The target is a non-specific serine/threonine protein kinase from Actinomycetes.

Target sequence: MLVDTATDDVDGLAVWDWAEGCELPGGTFAIERLGVGHRCETWLVWSVRLWAPAVLKAARPHQIHHPRAVKSLRRETAALAGNLHPALPRLLADGTDGTDGTDGTDDPIPHILVEYVDGPSLADELEDNGLLTVPETANLGAQLLPALMALHSRELAHLDVKPENVVLRDSRPVLIDFGSTRRIGSEQPAGHPVGTEGYASPAQEACEPVSAEMDLYSLGRTLAEACGELPDGLRFLLDPHPTAQRALTALADAAGELRPWPAWLRA

Starting nanobody, numbered sequentially rather than by an antibody scheme: QVQLQESGGGLVQPGGSLRLSCAASGFFLRFYHLRWYRQAPGEEREFVAFIESSGGKTNYADSVKGRFTISRDNGKNTLYLQMNSLKPEDTAVYFCVARTNYKPKSWGQGTQVTVSS

Backbone model:
Amino acid sequence: MLVDTATDDVDGLAVWDWAEGCELPGGTFAIERLGVGHRCETWLVWSVRLWAPAVLKAARPHQIHHPRAVKSLRRETAALAGNLHPALPRLLADGTDGTDGTDGTDDPIPHILVEYVDGPSLADELEDNGLLTVPETANLGAQLLPALMALHSRELAHLDVKPENVVLRDSRPVLIDFGSTRRIGSEQPAGHPVGTEGYASPAQEACEPVSAEMDLYSLGRTLAEACGELPDGLRFLLDPHPTAQRALTALADAAGELRPWPAWLRA
Amino acid sequence: QVQLQESGGGLVQPGGSLRLSCAASGFFLRFYHLRWYRQAPGEEREFVAFIESSGGKTNYADSVKGRFTISRDNGKNTLYLQMNSLKPEDTAVYFCVARTNYKPKSWGQGTQVTVSS
């Protein structure tokens, strides 16, 4: 059942009633709904083609014909396409044009399929085991920052960097949940800043146009939480206009690693 | 709809044992990292134990190490906390918590454990 609406009243609008084991777009089978956004739902699924769990993001029932739902999904594919960095999840399928490679049936639901990243979050690690050392924190930052820089080079910002969105797969970080991703320079929704309180920059909370610096600030807040307090060399991440190149150098220095490779490579 | 329901609490003498259960419905427990928390009256909520979604890694608060064991049975969609050598300091409401990436934590309603002579 679809309900046409001009607003984002998610609680009053249709969602898919997919039961466990139901066949979903892209040759996948439903495990459970993970979340509902304004235009799309996020599902944990089993992919027969991949023989693996995955994350499906699909347009909501009332949004399957709306161009903005497809546009939102295409921002996420643009962010993840090309496997730009190991700290980003892999894009596994792009079904935004209705072709999913299975049978091309007659009522396609716009969707994308993204790697399910298994492991505890950084938030879980901090809650369970306490603070990281400064070198450990800097090493996480040194991996996450180039991933963000790759995203920014495509004129996209993640806009929701926080410990809950950093998954530690075998102790290496992977940034997840690209549902807040926006084009750099675009306007945020009036009165509804994107992101999470406590990690969003003052500019982001003020609904200023999207910028790469917003992700650097959120990274800085994330790292500060991970180690308790940023060392002096990294505090500039919380300034209005830090540069990514300065940040990369500062993180490498704080990690205590020397060229050509970090000490853990021999461990 | 995701739901967690604790059971197995009660009154026990110091040195005794209890086994708490947390039954999950509405999701595959296998994909969830699971925790027990506890809260004594007038106190803040305290971490007790963690078991990751794969079942391989567990962690415990220092105050319960060696006495408590967290486990999971994904076939029964149930989380357990075996509590041995109970002390009056263990008196609290115990909550199970489930979290998978992409979703906020899901909390149970809590079950009371009272360790008293």
């Amino acid at each position: 059942m679809l309900v046409d609406t001009a607003t984002d009243d998610v609680d009053g609008l249709a969602v898919w009633d997919w039961a466990e084991g139901c066949e979903l777009p892209g040759g996948t089978f439903a495990i459970e709904r993970l979340g509902v956004g304004h235009r799309c739902e996020t599902w944990l699924v089993w992919s027969v083609r991949l023989w693996a769990p995955a994350v499906l993001k699909a347009a909501r029932p009332h949004q399957i014909h709306h161009p903005r739902a497809v546009k939102s999904l295409r921002r996420e594919t643009a962010a993840l396409a090309g496997n730009l960095h190991p700290a980003l999840p892999r894009l596994l399928a792009d079904g935004t044009d209705g072709t999913d490679g299975t049978d091309g049936t007659d009522d396609p639901i716009p969707h994308i399929l993204v790697e399910y990243v298994d492991g505890p979050s950084l938030a879980d690690e901090l809650e369970d085991n306490g603070l990281l050392t400064v070198p450990e924190t800097a090493n996480l930052g040194a991996q996450l920052l180039p991933a963000l820089m790759a995203l920014h080079s495509r004129e996209l910002a993640h806009l929701d960097v926080k410990p809950e969105n950093v998954v530690l797969r075998d102790s290496r970080p992977v940034l997840i949940d690209f549902g807040s991703t926006r084009r750099i320079g675009s306007e945020q929704p009036a009165g509804h800043p994107v992101g999470t309180e406590g990690y969003a920059s003052p500019a982001q909370e003020a609904c200023e146009p999207v910028s790469a610096e917003m992700d650097l600030y959120s990274l800085g807040r994330t790292l500060a939480e991970a180690c308790g307090e940023l060392p002096d060399g990294l505090r500039f991440l919380l300034d209005p206009h830090p540069t990514a190149q300065r940040a990369l150098t500062a993180l490498a220095d704080a990690a205590g690693e020397l060229r050509p490779w970090p000490a853990w490579l021999r461990a | 709809q995701v739901q967690l329901q604790e059971s197995g609490g009660g009154l026990v003498q110091p040195g005794g044992s209890l086994r708490l259960s947390c039954a999950a419905s509405g999701f595959f427990l296998r994909f969830y990292h699971l925790r027990w928390y506890r809260q004594a009256p007038g106190e803040e909520r305290e971490f007790v134990a963690f078991i990751e979604s794969s079942g391989g890694k567990t962690n415990y608060a220092d105050s319960v190490k060696g006495r408590f064991t967290i486990s999971r049975d994904n076939g029964k969609n149930t989380l357990y906390l075996q509590m041995n050598s109970l002390k009056p300091e263990d008196t609290a409401v115990y909550f199970c918590v489930a979290r998978t990436n992409y979703k906020p934590k899901s909390w149970g309603q809590g079950t009371q454990v009272t360790v008293s002579s």

All structures and binding effects here are model predictions, so experiments might show something different.

We begin with Phe31Tyr/His33Lys in the binder's CDR1, a pair predicted to diminish binding sharply. In the starting design, Phe31 rests against the target's Ile31, Leu44, Pro53 and Tyr116, while His33 lies along target Gly119 and Pro120 and hydrogen-bonds to the glycine backbone. The model cannot place the variant reliably. A hydroxyl may be unwelcome in that greasy patch, or lysine may fit badly along the backbone, but we cannot tell which. The starting design remains our baseline.

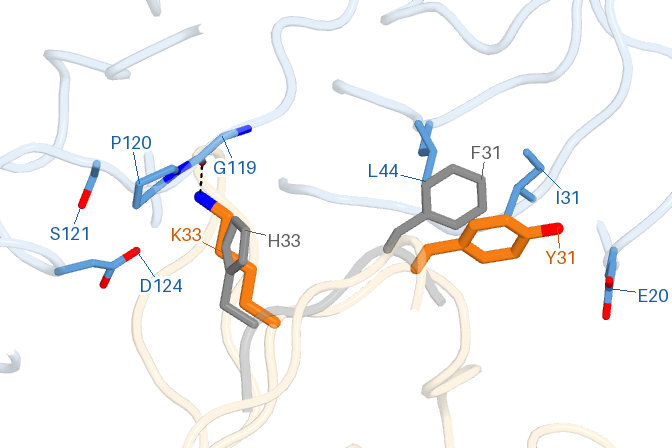
Phe31Tyr/His33Lys near target Ile31, Leu44, Gly119 and Pro120, with old side chains in gray, new ones in orange and target residues in blue. Each close-up shows one of several predicted models, with close polar atoms joined by dashes; some don't hold up in repeat predictions, and the text doesn't count them.

The second step is Phe50Glu/Tyr102Asn, and the result is a far poorer predicted binder. Phe50, in CDR2, lies against target Asp128, and Tyr102, in CDR3, reaches target Leu34, Val55, Ile176 and Asp177. Again no dependable complex emerges. Putting an acid beside an aspartate could be costly, and so could taking a ring out of a largely hydrophobic site.

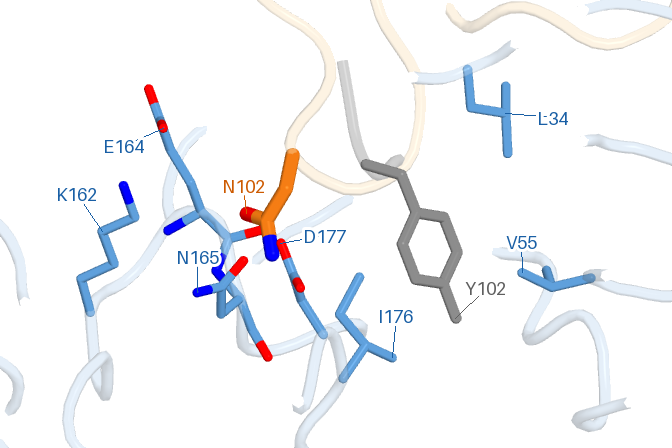
Tyr102Asn, laid onto the earlier design's pose, near target Leu34, Val55, Ile176 and Asp177.

Next comes Asn101Ala in CDR3, which is predicted to boost binding. The asparagine hydrogen-bonds to the backbone of target Gly119 and touches target Val167. Alanine sits against target Ser121 instead, and the binder's Arg35 loses its packing with target Asp124. The contacts alone do not explain the gain, though the hydrogen bond may not have repaid the cost of stripping water from an amide. Ala101 joins the baseline.

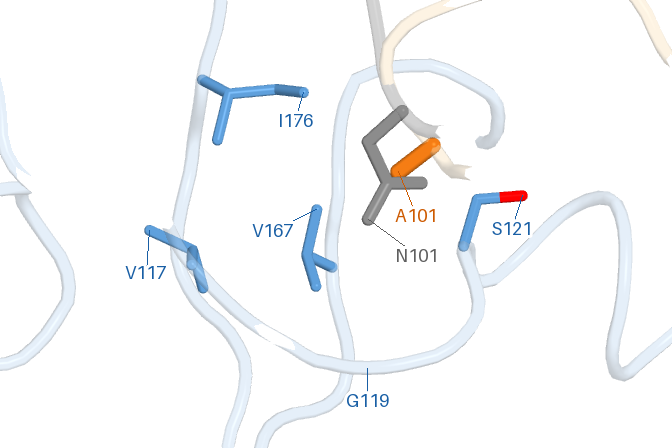
Asn101Ala beside target Gly119, Ser121 and Val167.

With Tyr32Ser in CDR1, the design is less likely to bind, by the model. The tyrosine both leans on the target's Glu32 and hydrogen-bonds to it, whereas serine finds no lasting partner. Both carry a hydroxyl, so the ring probably matters for the reach and surface it supplies. We keep the tyrosine.

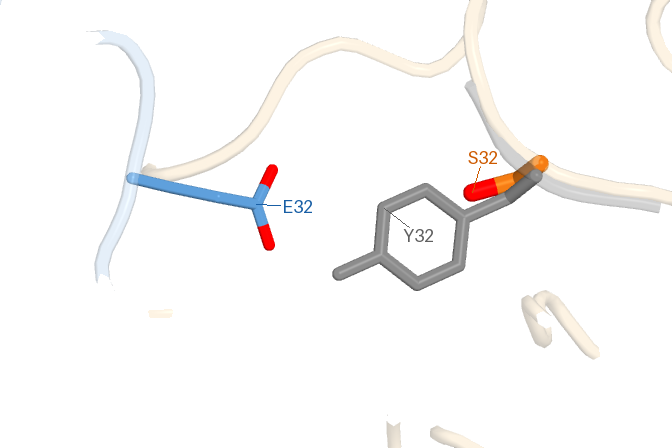
Tyr32Ser opposite the target's Glu32.

Step five, Ser53Asn/Ala101Ser, is inferior by the score. At binder position 53, in CDR2, asparagine preserves serine's hydrogen bond to target Asp118. At 101, serine replaces alanine's simple contact with target Ser121 by hydrogen bonds to the backbone of Gly119 and Ser121, and also touches target Val167. Extra hydrogen bonds, then, do not guarantee a better prediction. This fits a preference for a small nonpolar residue at 101, although either swap could be responsible.

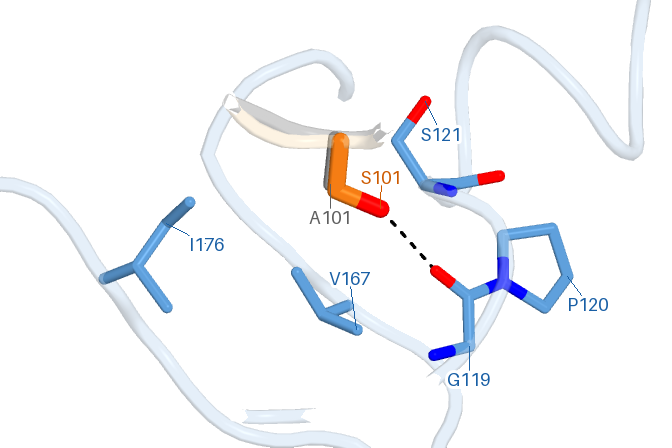
Ala101Ser near target Gly119, Ser121 and Val167.

Now take Arg99Asn/Thr100Phe/Lys103Arg, all in CDR3, a combination predicted to be deleterious. Phe100 reaches target Leu34, Leu44 and Tyr116, where threonine only grazed the tyrosine. Arg103 retains lysine's contacts with target Glu32 and Leu34 and adds a hydrogen bond to the backbone of target Arg33. But Arg99's salt bridges to target Asp124, Glu127 and Asp128 shrink to a hydrogen bond with Asp124, and binder Phe31 loses its backbone bond to target Tyr116. The charge lost beside this acidic helix plausibly outweighs the added packing.

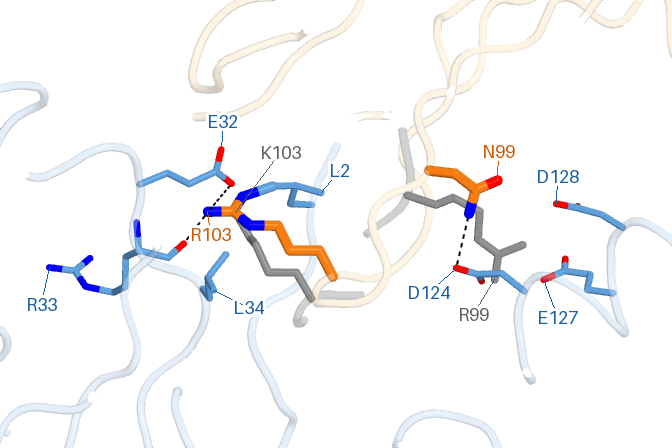
Lys103Arg and Arg99Asn with target Glu32, Arg33, Leu34, Asp124, Glu127 and Asp128.

Phe28Ala/Lys105Arg gives a better predicted binder. In CDR1, alanine gives up Phe28's contacts with target Glu20 and Ile31. In CDR3, where lysine paired only with target Glu127, arginine forms salt bridges to Asp124, Glu127 and Asp128. Other contacts shift too: binder His33 gains a hydrogen bond to target Asp118 and binder Arg35 engages target Asp124, while binder Arg99 lets go of target Glu127. Arginine's broad guanidinium group seems well suited to these clustered acids, but this step does not isolate it. Both swaps enter the baseline.

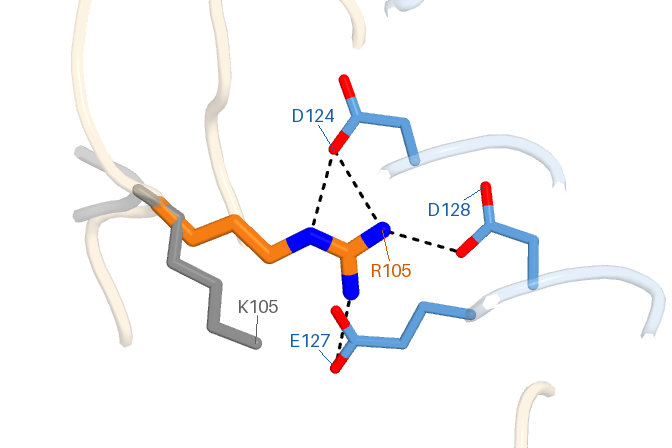
Lys105Arg facing target Asp124, Glu127 and Asp128.

Back in CDR1, Arg30Gly/His33Pro is predicted to be strongly deleterious. Neither residue at binder position 30 holds on to the target. At 33, histidine's hydrogen bonds to target Asp118 and Gly119 vanish, and proline merely brushes target Tyr116 and Asp118. The neighboring contacts rearrange, with binder Phe31 leaving target Leu44 and meeting Trp46. Proline restricts a backbone and glycine loosens it, so the loop may well have changed shape.

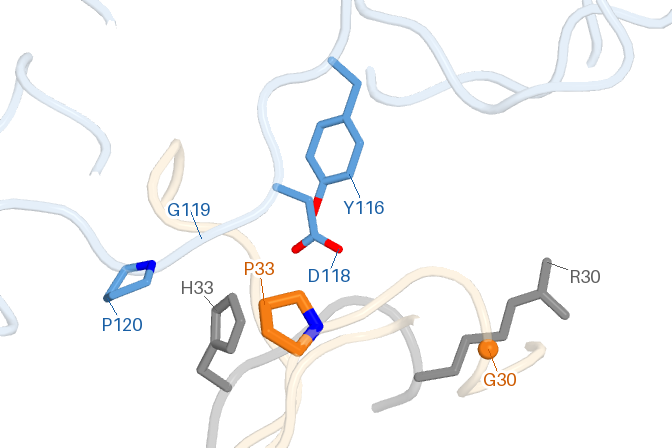
His33Pro and Arg30Gly with target Tyr116, Asp118, Gly119 and Pro120.

Step nine is the single swap Tyr102Ala, and by the model it makes binding far less likely. The baseline tyrosine nestles among target Leu34, Val55, Tyr116 and Ile176 and hydrogen-bonds to the backbone of Val117. With alanine, the model settles on no trustworthy arrangement. Since nothing else is changed, we can infer that this side chain is a major anchor, filling space that a methyl group cannot.

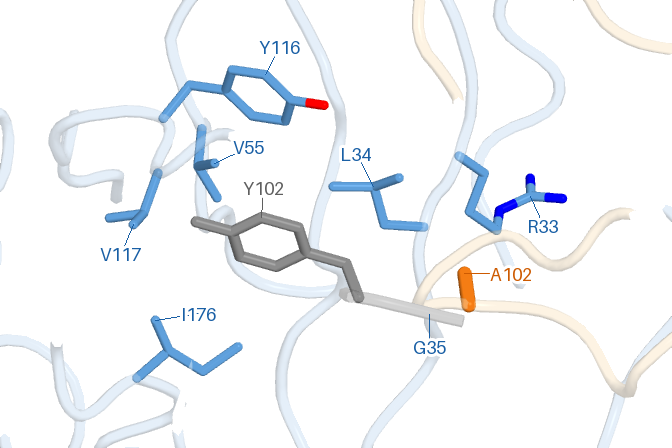
Tyr102Ala, laid onto the earlier design's pose, among target Leu34, Val55, Tyr116, Val117 and Ile176.

His33Asn/Lys57Arg/Thr100Asn changes all three CDRs and is far inferior by the score. Asn33 still bonds to the backbone of target Gly119 and touches Pro120, but loses the bond to Asp118. Binder position 57 has no steady partner either way, and Asn100 gains a hydrogen bond to target Tyr116. Farther off, binder Arg105 loses its salt bridge to target Asp128. The losses at 33 and 105 may contribute, though the contacts hardly account for so large a drop.

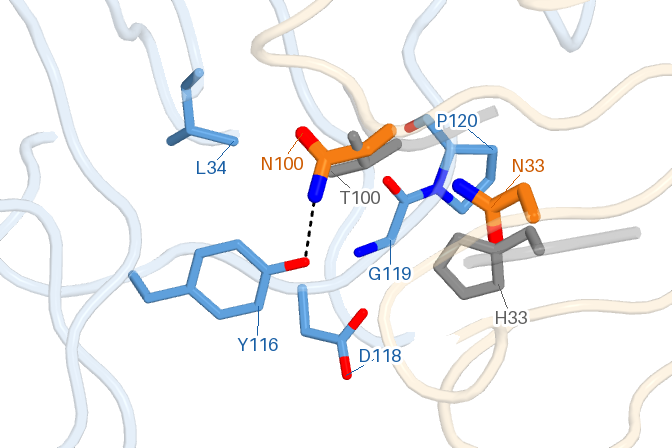
His33Asn and Thr100Asn near target Tyr116, Asp118, Gly119 and Pro120.

We turn to Arg35Asn/Tyr102Phe, which is predicted to diminish binding greatly. The first swap removes the charge that pairs with target Asp124 and Asp128, and the second removes the hydroxyl from a tyrosine that bonds to the backbone of target Val117. The variant has no reliable bound structure. Because the swaps come together, we cannot say whether phenylalanine alone would be tolerated.

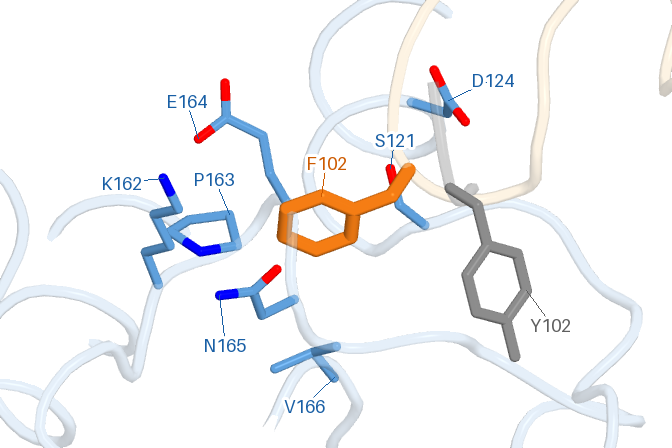
Tyr102Phe, laid onto the earlier design's pose, with target Ser121, Asp124, Lys162, Glu164 and Asn165.

A poorer predicted binder comes from step twelve's swaps, His33Ala/Glu52Ser/Arg99Lys. Alanine loses histidine's hold on the target loop from Asp118 to Pro120, while binder position 52 makes no stable contact before or after. Lys99 keeps the salt bridge to target Asp124 but not the hydrogen bond to Ser121, and binder Arg35 disengages from Asp124. The emptied site at 33 is a reasonable suspect, and the baseline stands.

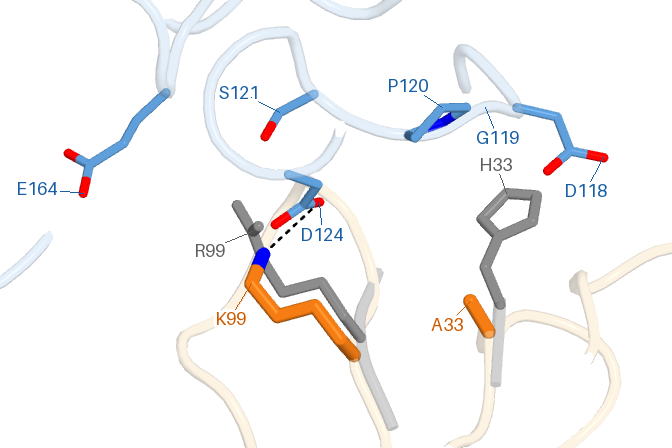
Arg99Lys and His33Ala near target Asp118, Gly119, Pro120, Ser121 and Asp124.

Then we have Ser54Asp/Arg99Lys/Thr100Asn, which is superior by the score. Binder position 54, in CDR2, has no persistent contact as either residue. Lys99 again holds target Asp124 and loses Ser121, Asn100 only skims target Leu34 and Tyr116 as threonine did, and binder Arg35 loses its packing against Asp124. These contacts do not explain the improvement. Still, Lys99 and Asn100 are acceptable in this company, which points toward the other swaps in steps ten and twelve. All three are carried forward.

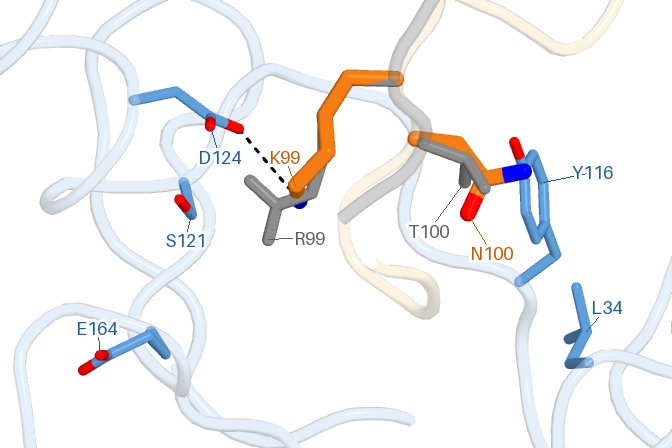
Arg99Lys and Thr100Asn with target Leu34, Tyr116, Ser121 and Asp124.

On this baseline, Tyr102Ile is predicted to be deleterious. Isoleucine keeps the contact with target Leu34 but loses Val55, Tyr116 and Ile176, along with the hydrogen bond to the Val117 backbone. Being hydrophobic is apparently not enough here, since a short, branched side chain lacks both the reach of the ring and its polar tip.

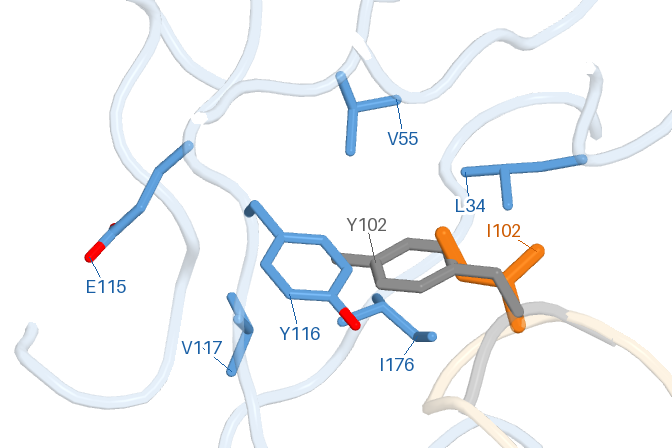
Tyr102Ile among target Leu34, Val55, Tyr116, Val117 and Ile176.

After Ser53Trp/Tyr102Leu, the design is much less likely to bind, by the model. Tryptophan maintains a hydrogen bond to target Asp118 and adds packing there. Leucine reaches target Leu34, Val55 and Ile176 but misses Tyr116 and the Val117 backbone, and binder His33 loses its bond to target Gly119. This agrees with a need for tyrosine at 102, although the bulk at 53 may add to the damage.

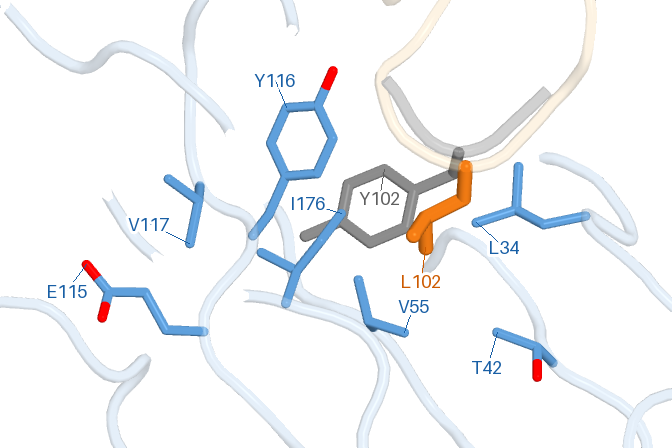
Tyr102Leu with target Leu34, Val55, Tyr116, Val117 and Ile176.

Phe31Leu/Arg105Lys yields a much poorer predicted binder. Leucine still touches target Ile31 and Leu44 and keeps the backbone bond to Tyr116, but no longer reaches Pro53. Lysine pairs only with target Glu127, giving up Asp124 and Asp128, and the binder's framework Tyr37 loses its bond to the Glu127 backbone. Each swap keeps the general chemistry while covering less of the target. The result echoes step seven in favoring arginine, though again a second swap clouds the comparison.

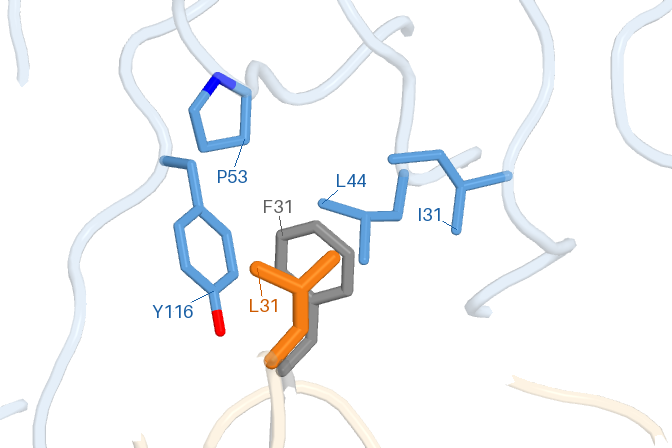
Phe31Leu beside target Ile31, Leu44, Pro53 and Tyr116.

Arg30Gly/His33Leu is predicted to be roughly neutral, so the baseline is unchanged. Binder position 30 again has no steady partner. Leucine gives up histidine's hydrogen bonds to target Asp118 and Gly119 but lies against Gly119 and Pro120, which suggests that nonpolar packing can stand in for those bonds. Arg30Gly also appeared in step eight, so proline is the likelier cause of that fall, even though the baselines differ.

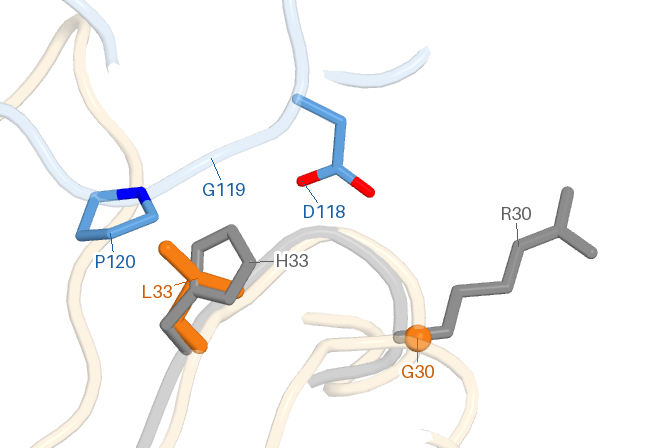
His33Leu and Arg30Gly with target Asp118, Gly119 and Pro120.

The best design overall is therefore the one from step thirteen. It carries Phe28Ala/Ser54Asp/Arg99Lys/Thr100Asn/Asn101Ala/Lys105Arg, has a confidently modelled interface, and is a far better predicted binder than the start.

Final sequence: QVQLQESGGGLVQPGGSLRLSCAASGFALRFYHLRWYRQAPGEEREFVAFIESDGGKTNYADSVKGRFTISRDNGKNTLYLQMNSLKPEDTAVYFCVAKNAYKPRSWGQGTQVTVSS

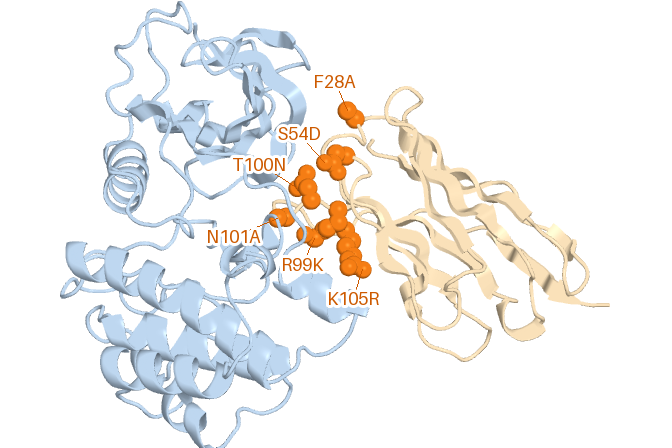
The whole final complex, with the target in pale blue, the binder in pale orange and side chains that differ from the start as orange spheres.

So what does this target want from a binder? Most clearly, the predictions favor tyrosine at binder position 102, with its ring among target Leu34, Val55, Tyr116 and Ile176 and a hydrogen bond to the Val117 backbone. They also favor aromatics in CDR1: Tyr32 against target Glu32 and, less certainly, Phe31 on target Ile31, Leu44 and Pro53. Opposite the target's acidic helix at Asp124, Glu127 and Asp128, they favor positive charge, with arginine at binder positions 35 and 105 and lysine or arginine at 99, although that evidence comes from combined swaps. Near the target loop around Gly119, they prefer histidine or leucine at binder position 33 and a small alanine at 101.

The predictions argue against shrinking the tyrosines, removing positive charge or adding an acid opposite that helix, and putting proline at 33, where lysine, asparagine and alanine also appear only in poorer designs. Nor do they reward hydrogen bonds for their own sake: a well-fitting side chain and complementary charge seem to count for more.